Substitutions in a minibinder against a bacterial DM13 domain-containing protein

The target was a bacterial DM13 domain-containing protein: MKKSILLSAALVAGLLFTACTEEVEPEIIDSSQPQGDFTASATGDFVEQSGAGSTGSASLGTDSEGTTFLQFSSSFNTNLATGTVTVYLSTSSEFTTDPGNGNPDLYLVGGVRNAGVNNFKLDPVPGSQFTHVILWCGSANVPFGYAELQ

The starting minibinder was: ETLEVEPSAKVDKKDAFIYHEIPFVRDGKEYSLFYANGQVALMDKNGNVLKRGPKDVQDFSFEIEELDPESDYVTVHAKAKIN

Modelled complex:
Amino acid sequence: MKKSILLSAALVAGLLFTACTEEVEPEIIDSSQPQGDFTASATGDFVEQSGAGSTGSASLGTDSEGTTFLQFSSSFNTNLATGTVTVYLSTSSEFTTDPGNGNPDLYLVGGVRNAGVNNFKLDPVPGSQFTHVILWCGSANVPFGYAELQ
Amino acid sequence: ETLEVEPSAKVDKKDAFIYHEIPFVRDGKEYSLFYANGQVALMDKNGNVLKRGPKDVQDFSFEIEELDPESDYVTVHAKAKIN
């Protein structure tokens, strides 16, 4: 079997752009973060599953621009050492896959990389049937927790 | 403007048809092409979904290559057009 080796020879060419213009950095708006105040419309506490130690709460709401976010509380935590944790909205507390057709009962939210406050922009806006947040560990193929949004 | 990507990664054999996240670098930035449960997305390194299929991640497909039958891992070769 041939092994693929990443071959990169990076010669650092010292191209210095000695422009006399003062570089003005544009204000970078992190669109993954709420703008202004966040107003929660539904909230729920995580119920831990599979020994993951999941804690905290999740809130569905909008920022001052009307953009929809899912936000985790500052007390949020889960087992981040075991693999990638993926967040879904769901019509129930259960995570059921349908690899061939997809599962319309799930809405992919994003990946969790850190404890504490997490913000996930939701576009398109999820339908009202999505009443639960699911934490799923892809590498372990088990649920880490859920929260019912009320 | 459409961007065509063809990333590859090793994934756990048991997960290959269910879940995989295939990292790639474009213009010095880290992304992943994420697939799970029939849903495909472009994510950044922080787990933010930047684009979602089918509208903004189109023509998604993947092939599985098993180079070592004794390994718990396979190589997934994915393709997508990102709008």

All structures and changes in binding described here were computed predictions, and none was measured.

The first mutant carried Glu1Gln, at the binder's N-terminus, where the glutamate had no lasting contact with the target. Predicted affinity was essentially unchanged, and the starting design remained the current lead. The binder shifted in the model, but the glutamine found no partner either, which probably explains why removing the charge mattered so little.

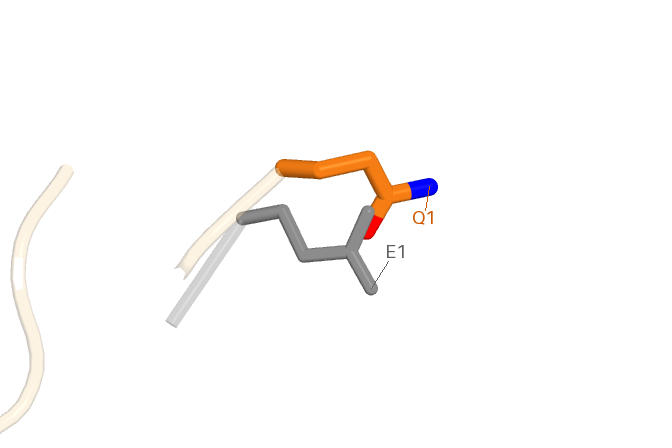
Binder Glu1Gln, with no target residue near enough to draw; in the close-ups the old side chain is gray, the new one orange and target residues blue. Throughout, dashed lines are the polar contacts of just the one model drawn; some don't hold up in repeat predictions, and the text doesn't count them.

The next mutant combined Ile18Met, Ala41Glu, Lys45His and Lys55Arg. In the binder's loops, Ile18 grazed target Pro99, Lys45 just reached target Arg113, and Lys55 had no stable partner. Ala41, on strand 5, lightly touched target Leu108. The modelled interface improved, and this became the current lead, with all four substitutions carried forward.

Met18 now lay against target Thr97 and Pro99, Glu41 rested on target Leu108, and Arg55 formed a salt bridge with target Asp123, while His45 made no lasting contact. As the binder repositioned, its Ala36 and Gln39 closed onto target Leu108 and its Arg52 gained a hydrogen bond to the backbone of target Val109. In exchange, binder Met43, Gly47 and Val49 let go of target Gly110, Gly111 and Leu108, respectively. The longer reach of methionine and the new charge pair were both plausible contributors, but this mutant alone could not apportion the gain.

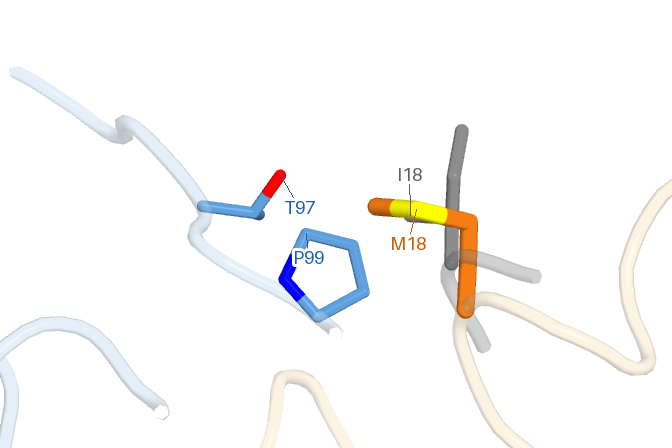
Binder Ile18Met beside target Thr97 and Pro99.

Ala36Glu changed a residue on binder strand 4 whose methyl group sat against target Leu108. Computed binding went down sharply, and the binder could no longer be placed reliably on the target. The likely difficulty was fitting a longer, charged side chain into a snug, largely hydrophobic space, where a carboxylate would shed water with little compensation.

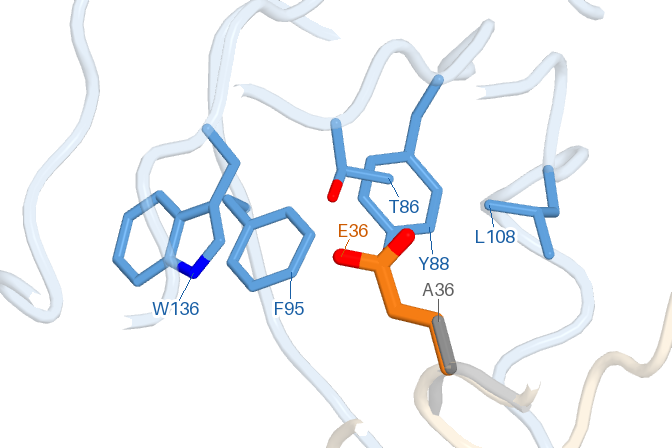
Binder Ala36Glu, overlaid on the earlier design's pose, among target Thr86, Tyr88, Phe95, Leu108 and Trp136.

Asn37Gln lengthened the neighbouring binder loop residue, which touched target Tyr88 and Thr97, by one methylene. Predicted affinity rose greatly, and the mutant became the current lead. In the adjusted pose, Gln37 kept those contacts and a hydrogen bond to the backbone of target Asp98, while adding packing against target Phe95 and Leu106 and hydrogen bonds to target Thr97 and Asn103. Binder Gln39 also settled against target Tyr107, and binder Arg52 against target Leu122. The extra carbon apparently let the side chain fill a partly aromatic pocket and deliver its amide to polar partners that asparagine could not reach.

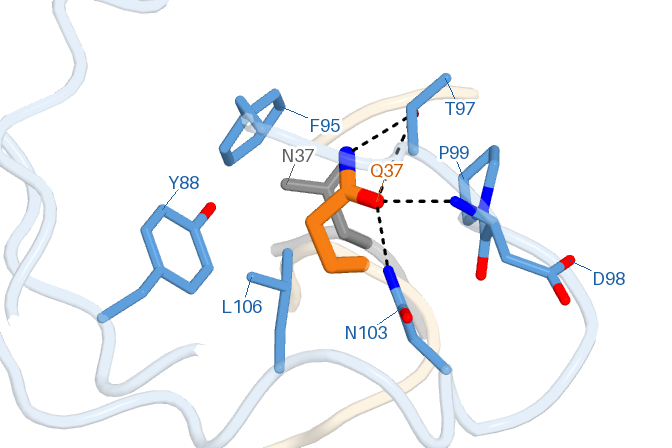
Binder Asn37Gln with target Tyr88, Phe95, Thr97, Asp98, Pro99, Asn103 and Leu106.

Phe17Glu replaced a binder loop aromatic that only brushed target Pro99. It was predicted to be tolerated, with no real gain or loss, and was not carried forward. The pose moved and the glutamate made no persistent contact, suggesting that the ring had contributed little at this edge of the interface.

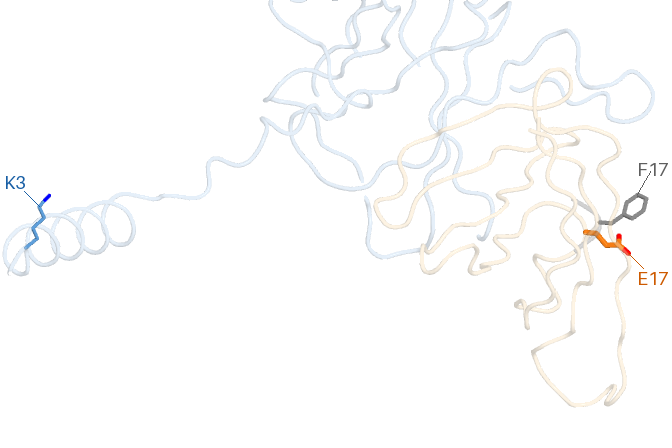
Binder Phe17Glu with target Lys3.

Asp12Arg, Met18Gly, Tyr19Phe and Gln37Asp came together. Binder Asp12 did not engage the target, Met18 lay on target Pro99, and Gln37 occupied its pocket. Tyr19, on strand 3, hydrogen-bonded to the backbone of target Gly138 and Ser139. The modelled interface deteriorated badly. Arg12 and Gly18 made no stable contacts, and Phe19, lacking the hydroxyl, lost the backbone bonds and leaned on target Thr84. Asp37 hydrogen-bonded to target Tyr88 but lost most of the glutamine's network and lay against target Asp98, a like charge. Any of the changes at 18, 19 and 37 could have been costly.

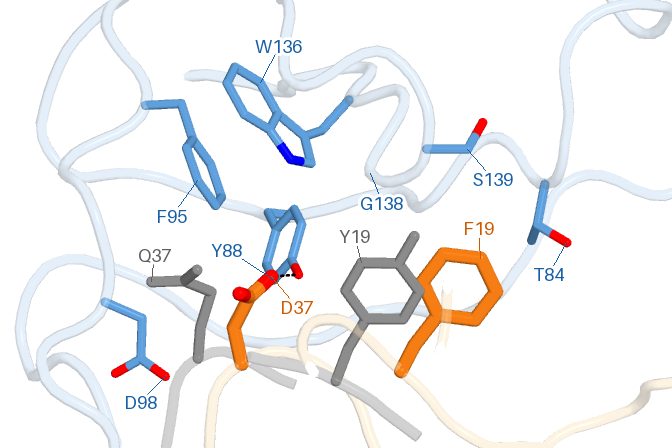
Binder Gln37Asp and Tyr19Phe with target Thr84, Tyr88, Phe95, Asp98, Gly138 and Ser139.

Met18Ile put the starting residue back at the binder position that covered target Pro99. Predicted affinity fell steeply. Isoleucine still touched the proline, but the binder shifted, breaking the hydrogen bonds from its Gln37 to target Asn103 and from its Asn48 to target Arg113. This single substitution showed that methionine mattered to the prediction in the current lead. Its flexible, unbranched chain may have accommodated the proline in a way that the β-branched isoleucine could not without displacing the binder.

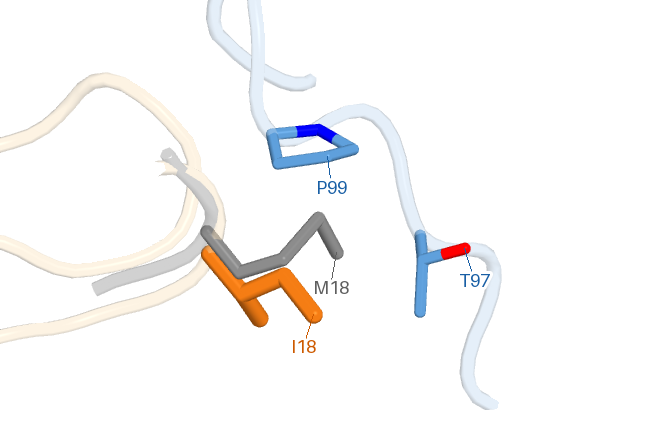
Binder Met18Ile beside target Thr97 and Pro99.

Another mutant carried Val11Ile, Phe17Thr, Gln39Ala and Asn48His. Binder Val11 had no regular partner, and Phe17 skimmed target Pro99. Gln39, on strand 5, hydrogen-bonded to the backbone of target Leu106 and Leu108 and lay along Tyr107 and Leu108, while the loop residue Asn48 touched target Ser32 and bonded to target Arg113. The combination was expected to hurt binding severely. Little changed at 11 and 17, and His48 traded target Arg113 for Gln33. Ala39 retained only its contact with target Leu108, and binder Gln37 lost target Asn103 and Leu106. Removing the amide that held the target's backbone seemed the likeliest cause, though it was not tested alone.

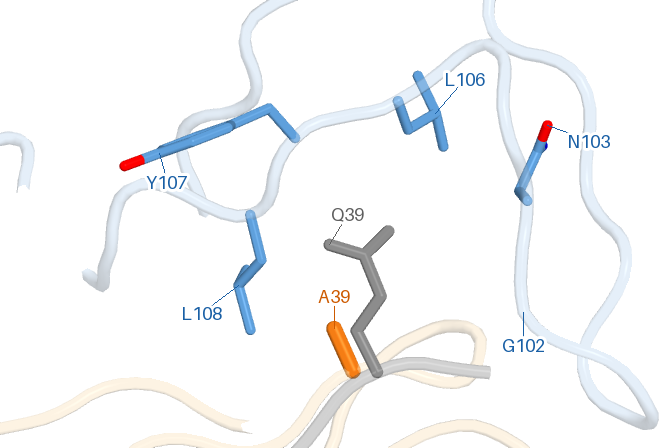
Binder Gln39Ala with target Gly102, Asn103, Leu106, Tyr107 and Leu108.

Lys14Leu, Gln37Leu, Asp72Tyr and Val74Leu all fell in binder loops. Apart from Gln37 in its pocket, only Lys14 reached the target, with a glancing contact at Ser139. Computed binding dropped a long way, and no dependable model of the complex emerged. Leucine is roughly the size of glutamine but cannot make side-chain hydrogen bonds, so position 37 was the main suspect among the four.

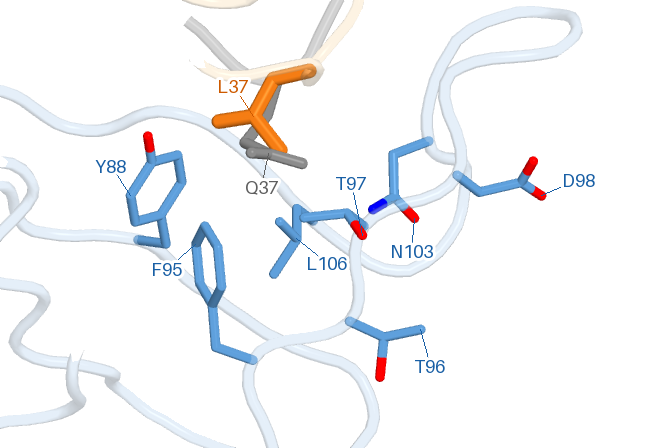
Binder Gln37Leu with target Tyr88, Phe95, Thr97, Asp98, Asn103 and Leu106.

Val11Tyr, Lys13Gln, Arg55Met and Tyr73Glu were also loop substitutions. Of the original residues, only Arg55 consistently engaged the target, pairing with its Asp123 and resting on its Pro124. The set was predicted to be highly damaging, and the binder's position became uncertain. Methionine offers much of arginine's length without the charge, so loss of the salt bridge was a reasonable explanation, although the other substitutions might have disturbed the binder's own loops.

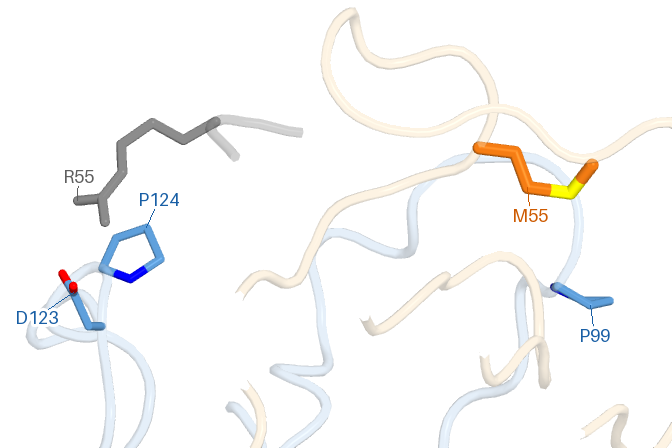
Binder Arg55Met, overlaid on the earlier design's pose, with target Pro99, Asp123 and Pro124.

Tyr19Thr, Phe34Leu, Gln39Arg and Glu65Asp altered the binder's strands. Tyr19 and Gln39 both bonded to target backbone, Phe34 on strand 4 covered target Thr86 and Leu108, and Glu65 lay outside the interface. Predicted affinity fell far below that of the current lead. Thr19 scarcely reached target Thr86 and Tyr88, Leu34 sat on target Leu108 and Gly110, and Arg39 only grazed target Leu108. A new salt bridge between binder Glu21 and target Arg113 did not make up the difference. Threonine was probably too short, and arginine too long, to reproduce the backbone hydrogen bonds, though their effects could not be separated from that of Leu34.

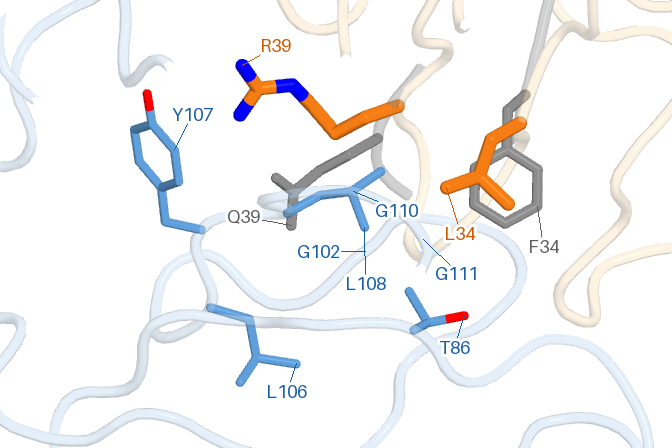
Binder Gln39Arg and Phe34Leu with target Thr86, Leu106, Tyr107, Leu108 and Gly110.

In the mutant with Ala16Ser, Phe34Tyr, Glu41Leu and Tyr73Leu, the interface positions were binder Phe34, on target Thr86 and Leu108, and binder Glu41, on the same leucine. Computed binding went down markedly. Tyr34 kept the ring's contacts, added target Thr84 and Gly111, and hydrogen-bonded to target Thr86, while Leu41 still met target Leu108. However, binder Gln37 lost its bond to target Asn103, and binder Arg55 came off target Pro124. The local gains may have come at the expense of the overall fit, or the loss of Glu41 may have been responsible.

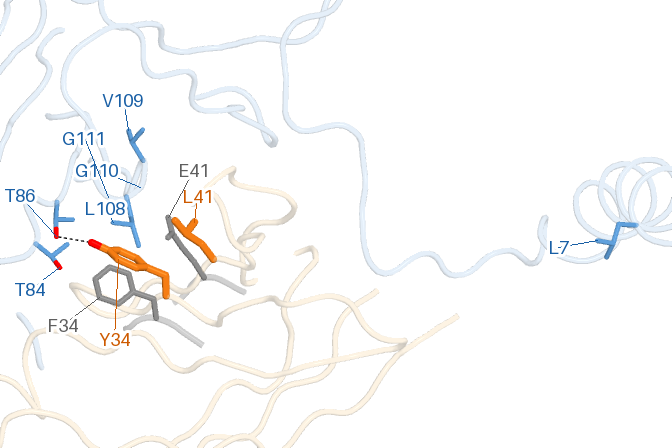
Binder Phe34Tyr and Glu41Leu with target Thr84, Thr86, Leu108, Val109, Gly110 and Gly111.

Glu41Leu appeared again with Lys13Tyr, Tyr19Thr and Val74Ser. Binder Lys13 and Val74 had no lasting target contacts, whereas Tyr19 held the target's Gly138 and Ser139 backbone and Glu41 touched its Leu108. The modelled interface deteriorated substantially. Thr19 no longer engaged the target, and Leu41 preserved the contact with target Leu108. Losing the tyrosine was the most visible defect. Still, both mutants containing Leu41 fared poorly, so the glutamate may have had a role that the contacts did not reveal.

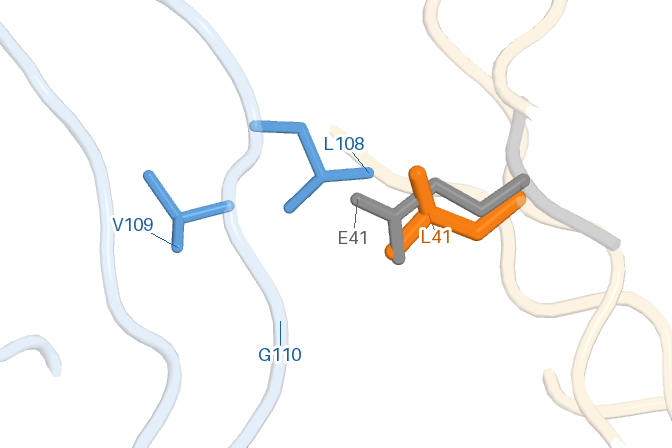
Binder Glu41Leu beside target Leu108, Val109 and Gly110.

Gln37His, on its own, exchanged the binder amide that bonded to target Thr97, Asp98 and Asn103 for an imidazole. A large fall in predicted affinity followed. Histidine lay against target Tyr88 and Phe95 but made none of those hydrogen bonds and no longer touched target Thr97 or Leu106. Contact with the aromatic wall was apparently insufficient. Together with the asparagine, aspartate and leucine variants, this suggested that the pocket needed both the reach and the hydrogen-bonding geometry of glutamine.

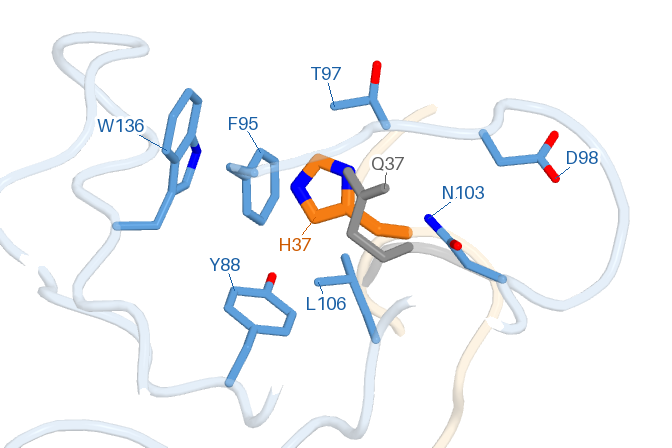
Binder Gln37His with target Tyr88, Phe95, Thr97, Asp98, Asn103 and Leu106.

Lys13Arg, Glu21Gln, Glu41Arg and Glu66Asp included just one binder residue in steady contact with the target, Glu41 on target Leu108. This mutant was expected to hurt binding greatly, and it gave no trustworthy bound arrangement. A bulkier residue of opposite charge at 41 was the most direct candidate, but without reliable contacts the cause remained open.

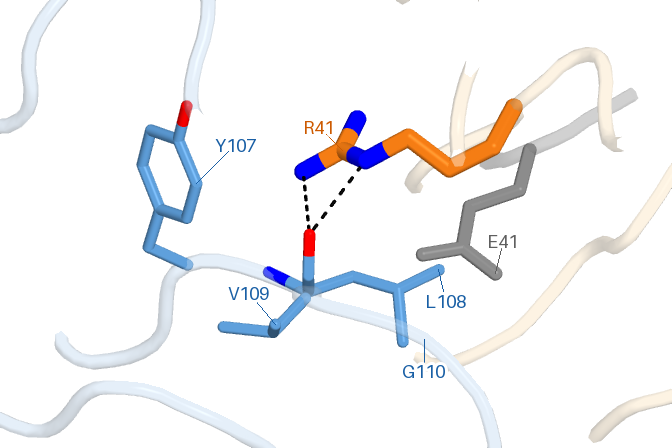
Binder Glu41Arg with target Tyr107, Leu108, Val109 and Gly110.

Gln37Leu, Gly38His, Gln39Leu and Glu66Tyr changed three consecutive binder residues and one outside the interface. Gln37 filled its pocket, Gly38 made a main-chain hydrogen bond with target Pro99, and Gln39 bonded to the backbone of target Leu106 and Leu108. The substitutions were predicted to be severely damaging, leaving the complex poorly defined. The leucines removed both amides, and histidine may have crowded or strained a turn suited to glycine.

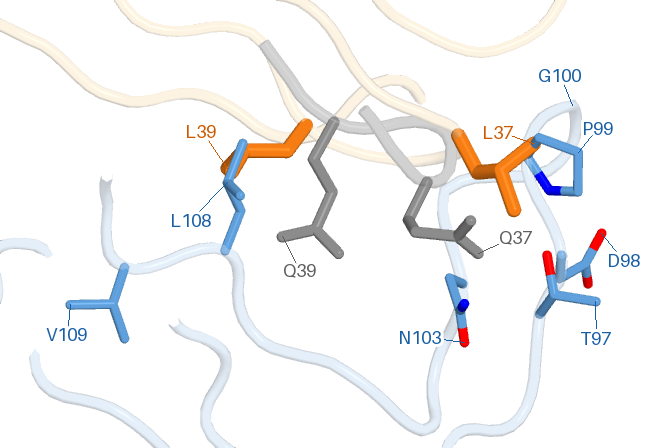
Binder Gln37Leu and Gln39Leu, overlaid on the earlier design's pose, with target Thr97, Asp98, Pro99, Asn103 and Leu108.

Val11Leu, His45Leu, Asn46Arg and Glu65Leu involved binder residues with no persistent target contacts, beyond a light touch of Asn46 on target Arg113. Computed binding went down heavily, and the binder found no convincing position. The contacts did not explain so large an effect, although repulsion between binder Arg46 and target Arg113, or a change in the loop's shape, was possible.

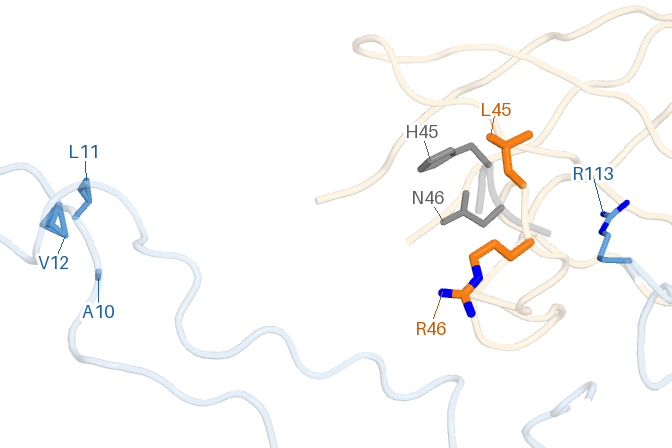
Binder Asn46Arg and His45Leu with target Ala10, Leu11, Val12 and Arg113.

The best design overall carried Ile18Met, Asn37Gln, Ala41Glu, Lys45His and Lys55Arg. Its interface was modelled with confidence, and its predicted binding was far better than that of the starting design. Its sequence was: ETLEVEPSAKVDKKDAFMYHEIPFVRDGKEYSLFYAQGQVELMDHNGNVLKRGPRDVQDFSFEIEELDPESDYVTVHAKAKIN

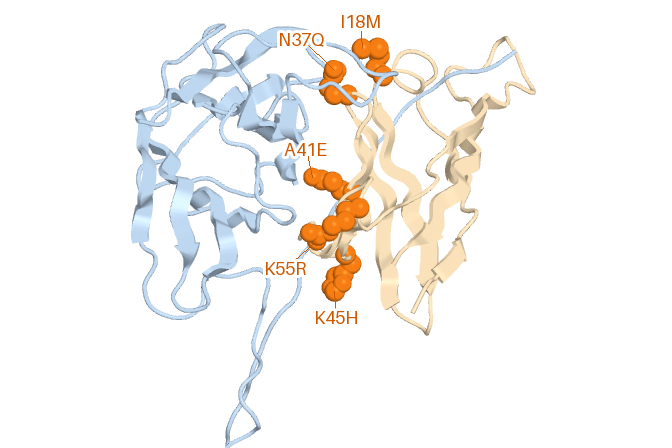
The whole final complex, with the target pale blue, the binder pale orange and the side chains that differ from the start as orange spheres.

The predictions favored a binder that held both the target loop from Phe95 to Asn103 and the strand around target Leu108. The clearest preferences came from single substitutions: glutamine at binder position 37, to pack and hydrogen-bond in the pocket by target Tyr88 and Phe95; flexible methionine at 18, over target Pro99; and small, uncharged alanine at 36, against target Leu108. Combined substitutions gave less direct support for binder Gln39 and Tyr19 as partners for target backbone, Gly38 in the turn, Phe34 and Glu41 around target Leu108, and Arg55 opposite target Asp123. Binder Arg52 also bonded to target backbone but was never varied.

Binder positions 1 and 17 tolerated the changes of charge tried there. The predictions argued against a long, charged side chain at 36, β-branching at 18, and shorter, aromatic or purely hydrophobic replacements at 37. More generally, they favored keeping the polar groups that reached the target's backbone, and mutants that gave these up did poorly even when they retained packing or gained contacts elsewhere.